Interviewer: An arginine in a loop of the target sits against the starting binder. What are the two proteins?

Designer: The target is a dinitrogenase iron-molybdenum cofactor biosynthesis domain-containing protein from Methanobacteriales, possibly just one domain of it, and the binder is a 63-residue minibinder. Everything said here about structure and binding is computed, not measured.

Interviewer: The target sequence is: MTIIGIPTLDKRGLLADISMHFGKTPYFTLIKYEDNEIKDIEVIEIFGKHSGGSKTPAEIIMNSKADILICGNLGSKAVSMLSDGEMEIFSGASGKVKDVLKEWKVGNLTVADENSCNENDC

The starting binder, our first incumbent, is: QNITLPLYSGTYRVDEAKDTVYYTIDGKELSGSTDDPNFLFDGDYLIVIEDQPPPRYYRLRRQ

The two are predicted to dock like this:
């Protein structure tokens, strides 16, 4: 069983667009794979400080059951923190959750590490 | 707080000669092109996306 976490702009699930701003993402979409098949779709709403939230997106995904994070851009500090938590991280994703899952499944996404940071986003 | 999005069940078959998927959801038989952007083939299953607000997702077992 593998759980994939993806920062998203809304709660539509497979049709949700990837959030390109991890630290400000309003949602995480969680996709549960079992036997290489989608079994469950969950959405976590992230409340910012303005909406009474007290936890960062990094804290929220680290406390989730996610084994994998797929994101667009991710700062090197966040990569380091999340990697220490045993989470595998893929970066460079864009588009909708359904498209991102397809790209991940065929091996077209890049594994992120501390050296994968886009200097303009760090 | 977590929101669970339901995956409704059903069945499907593919007519490769016609590039057509025939599927049954809620007792209703429907069809569409195999390259429909709302069809997501996932191993032996097909996810059909009903792109309405809110969207519905069907996880169809191959017959």
């Amino acid at each position: 069983m593998t759980i994939i976490g993806i920062p998203t702009l809304d709660k539509r699930g497979l049709l949700a667009d990837i959030s390109m701003h991890f630290g400000k993402t309003p949602y995480f979409t969680l996709i549960k794979y079992e036997d290489n098949e989608i079994k469950d779709i969950e959405v976590i709403e992230i409340f910012g400080k303005h909406s009474g939230g007290s936890k960062t997106p990094a804290e929220i995904i680290m406390n989730s059951k996610a084994d994998i994070l797929i994101c667009g851009n991710l700062g090197s500090k966040a990569v380091s923190m999340l990697s220490d938590g045993e989470m595998e991280i893929f970066s460079g994703a864009s588009g909708k959750v359904k498209d991102v899952l397809k790209e991940w499944k065929v091996g077209n996404l890049t594994v992120a590490d501390e050296n994968s940071c886009n200097e303009n986003d760090c | 707080q977590n929101i669970t999005l339901p995956l409704y069940s059903g069945t499907y078959r593919v007519d490769e000669a016609k590039d057509t998927v025939y599927y049954t959801i809620d007792g209703k038989e429907l069809s569409g092109s195999t390259d429909d952007p709302n069809f997501l083939f996932d191993g032996d299953y097909l996810i059909v996306i009903e792109d309405q607000p809110p969207p519905r997702y069907y996880r169809l077992r191959r017959q």

How do they meet?

Designer: That arginine, R12, forms a salt bridge with binder D51, beside the target's L14 and L15. Binder I3 and L5 pair backbone to backbone with target V43 and I41, and binder D42 reaches K105 on a target helix.

Interviewer: Would L40->F in the binder be considered an affinity-maturing change?

Designer: No, predicted affinity stays flat, and the incumbent remains. L40, on a binder strand, only grazes target L14 and K98. The larger phenylalanine rests against I38, K98 and K102, but that extra contact brings no clear gain.

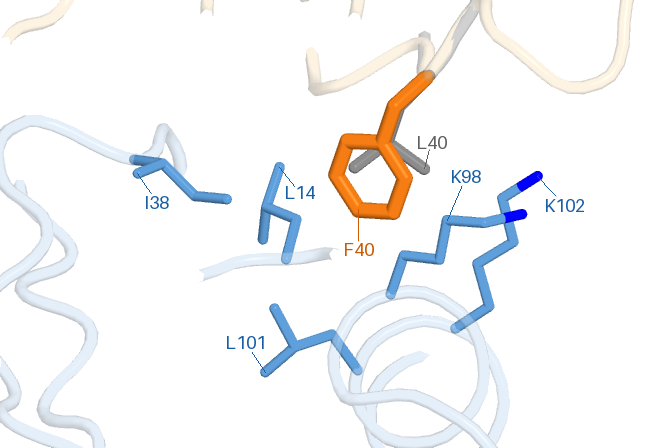
L40->F near target I38, K98 and K102, with the old side chain gray, the new one orange and target residues blue. Each close-up shows one of several predicted models, with close polar atoms joined by dashes; only those that persist from model to model count as bonds in the text.

Interviewer: True or false: Q1->L + D42->R would boost affinity.

Designer: False; predicted affinity drops sharply, and the mutant has no reliable docked position. Q1, at the binder's tip, hardly touches the target, whereas D42 hydrogen-bonds to the backbone of target I38 and pairs with K105. Arginine there could repel that lysine, though the two edits can't be separated.

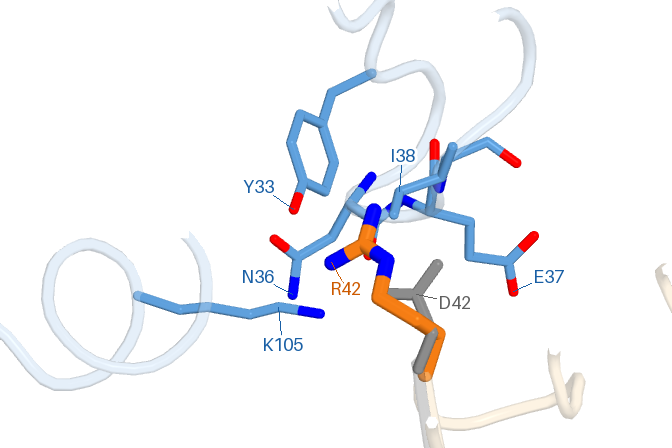
D42->R laid onto the earlier design's pose, near target E37, I38 and K105.

Interviewer: Is I49->V an improvement or a regression over the incumbent?

Designer: A large predicted regression. This strand position touches target L15 with either side chain, but binder P55 loses L15 and D42 loses target E37. Valine is one carbon smaller, so it may support the surrounding fit less well, although the contacts hardly explain so big a drop.

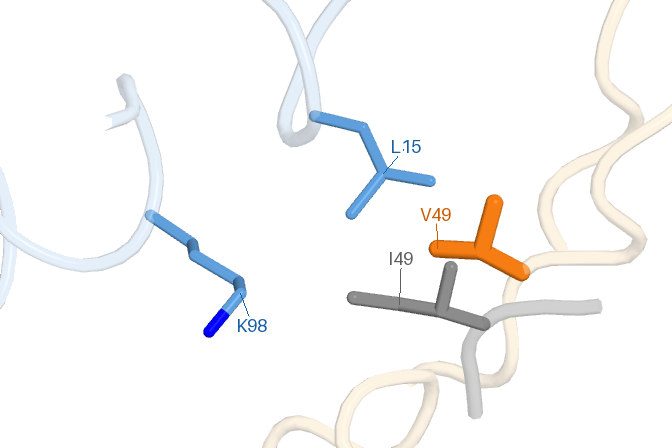
I49->V with target L15 and K98.

Interviewer: Is the I3->F + Y57->D mutant going to bind worse?

Designer: Yes, far worse by prediction, with no convincing complex. I3 pairs with target V43 through its backbone, which phenylalanine could in principle also do. Y57 lies against target R12 and L14 and hydrogen-bonds to that loop's backbone. Aspartate lacks both the ring and the reach, making it the likelier but unproven culprit.

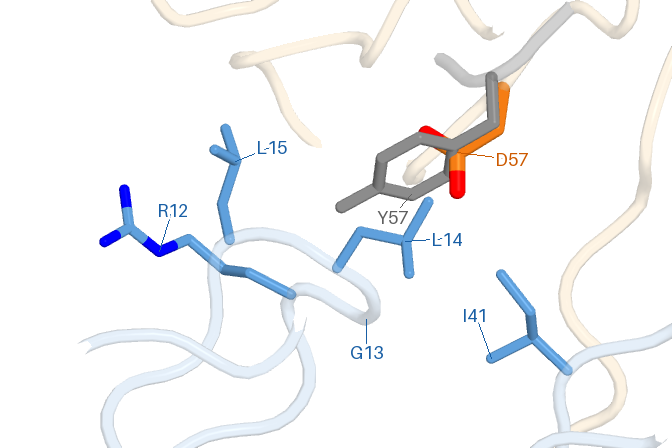
Y57->D beside target R12, L14 and L15.

Interviewer: True or false: with L40->T, the binder no longer binds as well as the incumbent.

Designer: True, it is predicted to bind much less well, and it finds no dependable placement. Leucine only brushes target L14 and K98, yet a smaller, polar threonine can't replace it. I infer that the position needs hydrophobic bulk, perhaps partly for the binder's own fold.

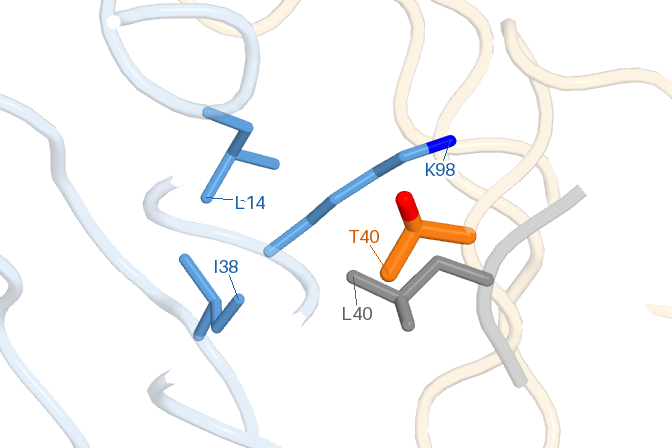
L40->T near target L14, I38 and K98.

Interviewer: Would D42->T + P55->F mature affinity?

Designer: No, computed affinity is about level, so neither edit is kept. Threonine gives up the salt bridge to target K105 but keeps the hydrogen bond to the I38 backbone and adds one to the N36 backbone. In the binder's loop, F55 retains proline's contact with target L15 and loses R12. The K105 bridge looks dispensable, unless gains elsewhere mask its loss.

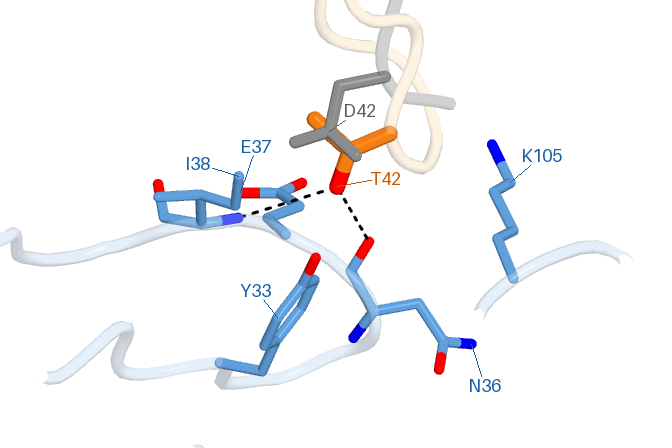
D42->T among target N36, I38 and K105.

Interviewer: True or false: I3->K + R59->L would raise affinity.

Designer: False; it falls steeply in the prediction, which settles on no clear binding mode. Lysine puts a charge on the strand that pairs with target V43. Leucine removes R59's salt bridge to target E37 and its hydrogen bond to the I38 backbone. Either edit could be responsible.

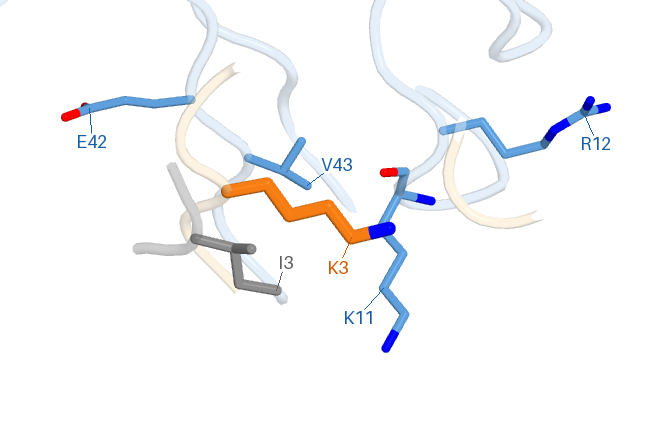
I3->K laid onto the earlier design's pose, near target E42 and V43.

Interviewer: Is L40->F + P53->D an improvement or a regression?

Designer: A predicted improvement, and it becomes the incumbent. Where leucine had little contact, F40 lies against target I38, K98, L101 and K102; lysine's long carbon stem suits an aromatic ring. Loop position 53 has no lasting target contact before or after. Since L40->F alone is level, the aspartate seems to matter, by itself or in combination. Attraction to the positive K11 and R12 of the target is one possibility.

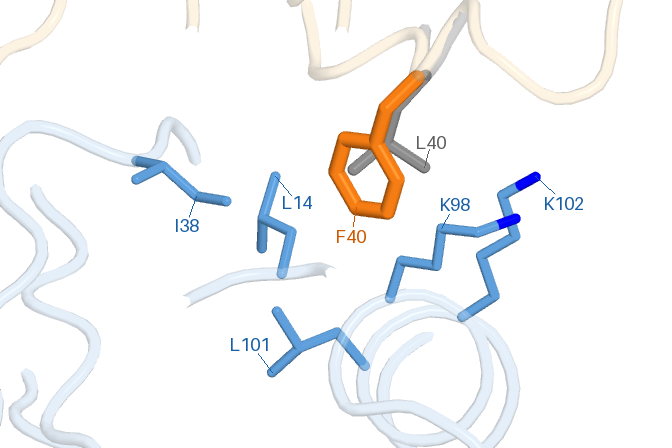
L40->F with target I38, K98, L101 and K102.

Interviewer: Is Y23->F + P54->R going to bind worse?

Designer: Yes, the modelled binding is much worse. Neither position touches the target consistently in either form, so contacts don't explain it. Losing a hydroxyl or a loop-stiffening proline might unsettle the binder, or the arginine might offset the neighbouring D53.

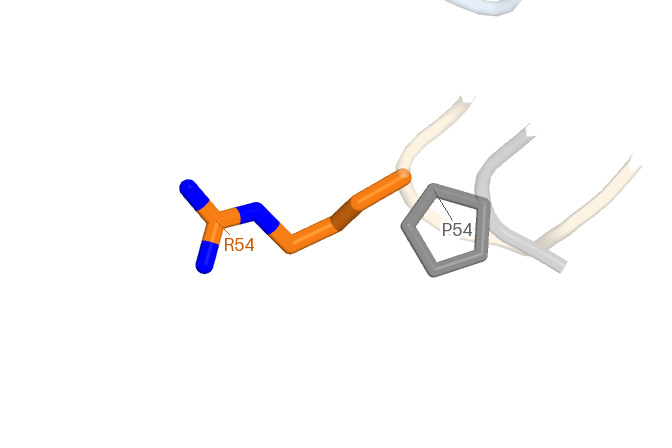
P54->R, with no target residue close enough to be drawn.

Interviewer: True or false: with D42->E, the binder no longer matches the incumbent.

Designer: True, it is expected to bind less well. Glutamate keeps the salt bridge with target K105 but trades the I38 contacts for packing and a hydrogen bond with Y33. Binder P55 and Y57 also lose contacts with target L15. The charge is unchanged, so the added length probably disturbs the fit.

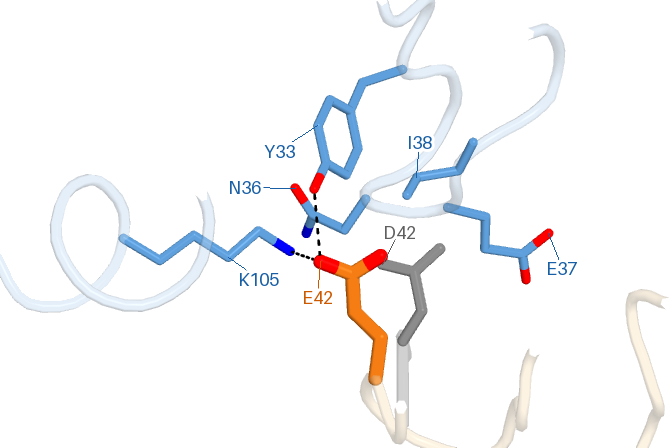
D42->E near target Y33, I38 and K105.

Interviewer: Would D51->T count as affinity maturation?

Designer: No, predicted affinity barely moves, and D51 stays. Threonine in this loop still touches target L15 but can't form the salt bridge with R12. That bridge apparently adds little, as is common for charge pairs exposed to water.

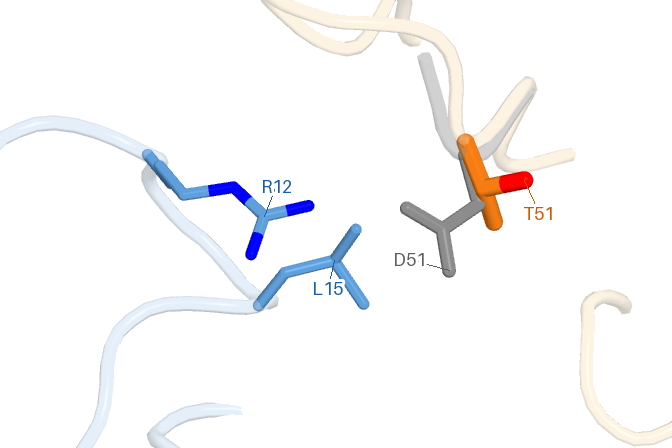
D51->T beside target R12 and L15.

Interviewer: True or false: P55->E + R59->E would strengthen binding.

Designer: False; predicted binding weakens greatly, leaving no trustworthy pose. P55 rests on target R12 and L15, and glutamate replaces its compact ring with a flexible, charged chain. At 59, an acid would face target E37, turning attraction into repulsion. Both could hurt.

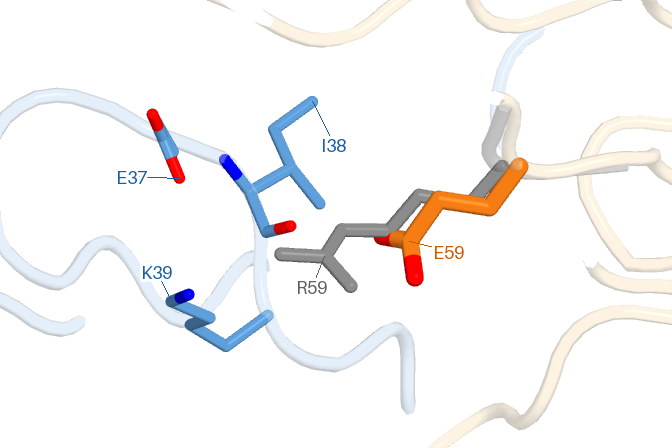
R59->E laid onto the earlier design's pose, near target E37, I38 and K39.

Interviewer: Is D42->R on its own an improvement or a regression?

Designer: A regression in the prediction. Arginine leans on target Y33 and loses both I38 and K105, while binder I47 comes off target L14. Taken with glutamate and threonine, this suggests that position 42 favors a short side chain more than a particular charge.

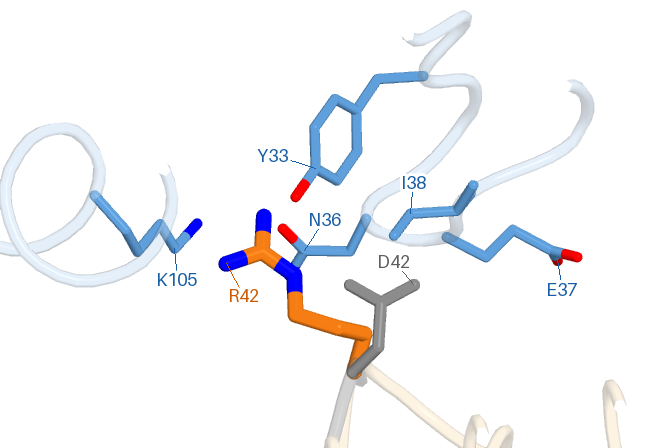
D42->R near target Y33, I38 and K105.

Interviewer: Is I3->V + F40->I going to bind worse?

Designer: Yes, it is predicted to be weaker. V3 preserves the backbone bond to target V43. I40 reaches only K98, giving up phenylalanine's contacts with I38, L101 and K102. That points toward the missing ring, though the valine may contribute.

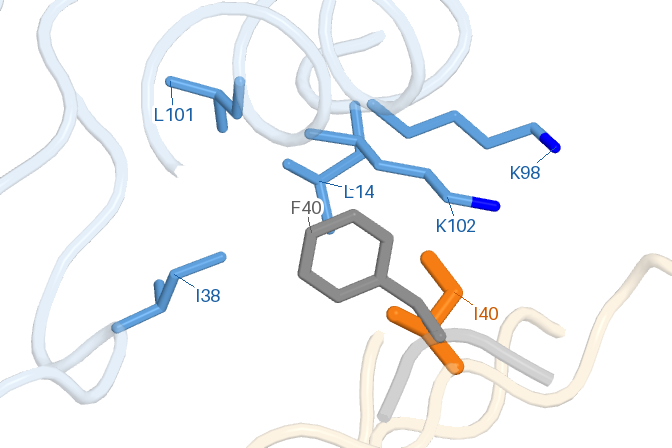
F40->I with target I38, K98, L101 and K102.

Interviewer: True or false: with R59->I, the binder no longer binds as well as the incumbent.

Designer: False; it is predicted to bind better, and the edit is carried forward. Arginine pairs with target E37 and bonds to the I38 backbone, but also sits near the positive K39. Isoleucine only skims E37 and I38. Binder D42 lets go of I38, while L7, Y45 and Y57 pick up target D40, N36 and I41, respectively. Relieving the repulsion with a neutral, strand-favoring residue may outweigh the lost bonds.

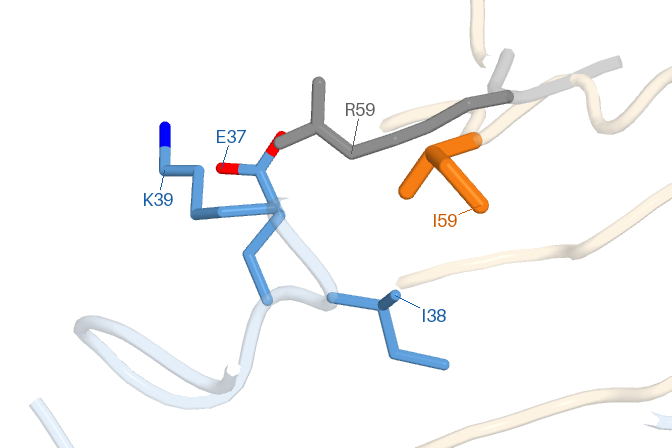
R59->I beside target E37, I38 and K39.

Interviewer: Would I49->K be an affinity-maturing change?

Designer: No, it badly erodes predicted affinity, and no credible complex emerges. Lysine brings a charge to where isoleucine covers the nonpolar target L15. Since valine also fares poorly, the position seems to need both hydrophobicity and enough size.

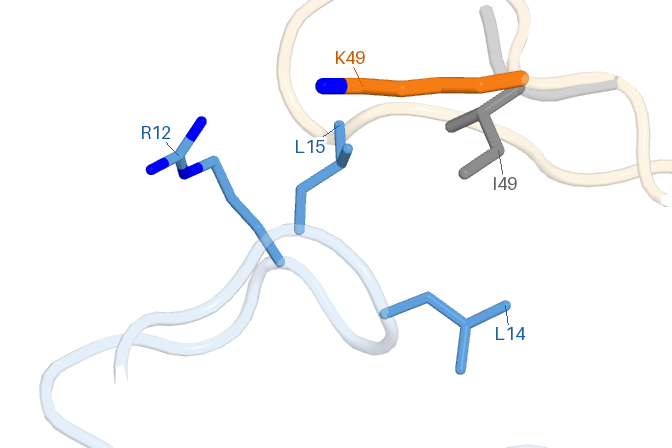
I49->K laid onto the earlier design's pose, near target R12, L14 and L15.

Interviewer: True or false: Q1->N + P55->D would boost affinity.

Designer: False; computed affinity goes far down. N1, like glutamine, only flanks target V43 to E45. D55 loses proline's contact with target R12 and forms no salt bridge instead, and binder D51 detaches from R12 and L15. A reshaped loop seems plausible, but the proline edit is not isolated.

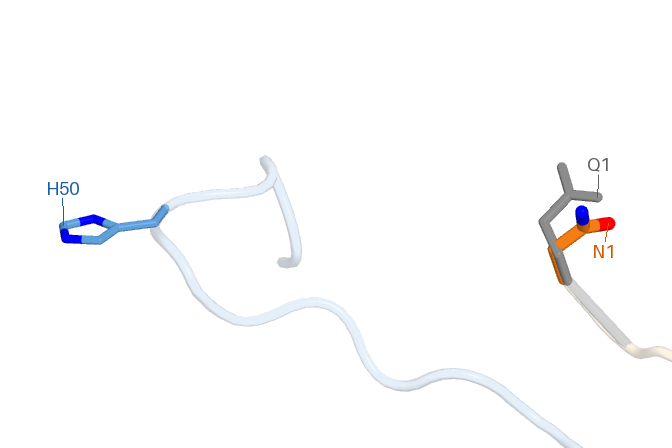
Q1->N with target H50.

Interviewer: Is L5->A an improvement or a regression?

Designer: A predicted improvement, so it takes over as incumbent. Alanine keeps the backbone bond to target I41 while shedding leucine's packing on I41 and V43. Meanwhile binder F40 gains target L101, D42 gains Y33 and I47 gains I38, although L7 loses I41 and Y57 its bond to R12. The smaller side chain may let the rest of the binder seat better.

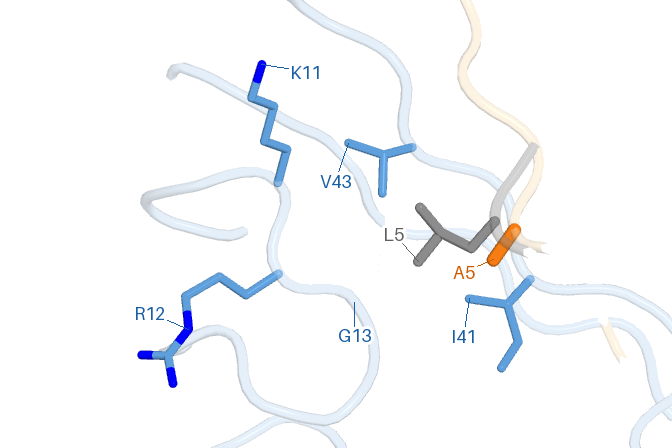
L5->A near target I41 and V43.

Interviewer: Which design comes out best overall?

Designer: The one carrying L5->A + L40->F + P53->D + R59->I. It is predicted to bind far better than the start, with a confidently modelled interface in which binder D53 forms a salt bridge with target K11.

Its sequence is: QNITAPLYSGTYRVDEAKDTVYYTIDGKELSGSTDDPNFFFDGDYLIVIEDQDPPRYYILRRQ

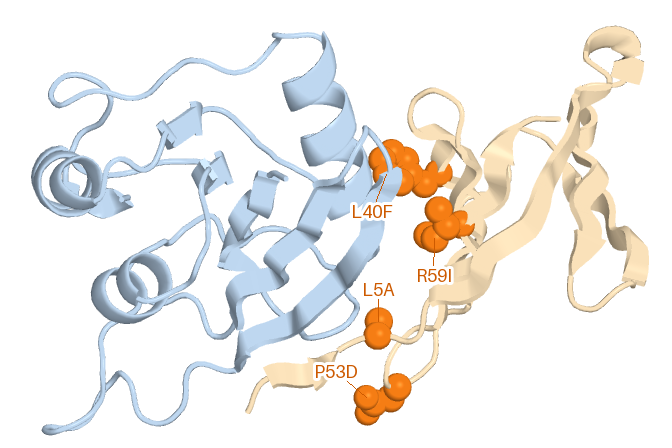
The whole final complex, with the target pale blue, the binder pale orange and side chains that differ from the start as orange spheres.

Interviewer: So what does this target want from a binder?

Designer: The predictions favor backbone pairing from binder positions 1, 3 and 5 to target E45, V43 and I41, with a small side chain at 5. They favor hydrophobic cover for target L14 and L15, supplied by isoleucine at 49 and tyrosine at 57. Position 40 needs nonpolar bulk, with phenylalanine lying against target K98, L101 and K102. Position 42 suits a short polar residue, and 59 does better with isoleucine than arginine between the target's oppositely charged E37 and K39. Aspartate at 53 appears helpful, at least alongside F40.

They disfavor threonine at 40, long charged residues at 42, and valine or lysine at 49. Acids at 55, 57 or 59, lysine at 3 and arginine at 54 are suspect, though seen only in paired edits. Salt bridges are a poor guide here: those from 42, 51 and 59 can each be lost in a mutant with no predicted penalty overall.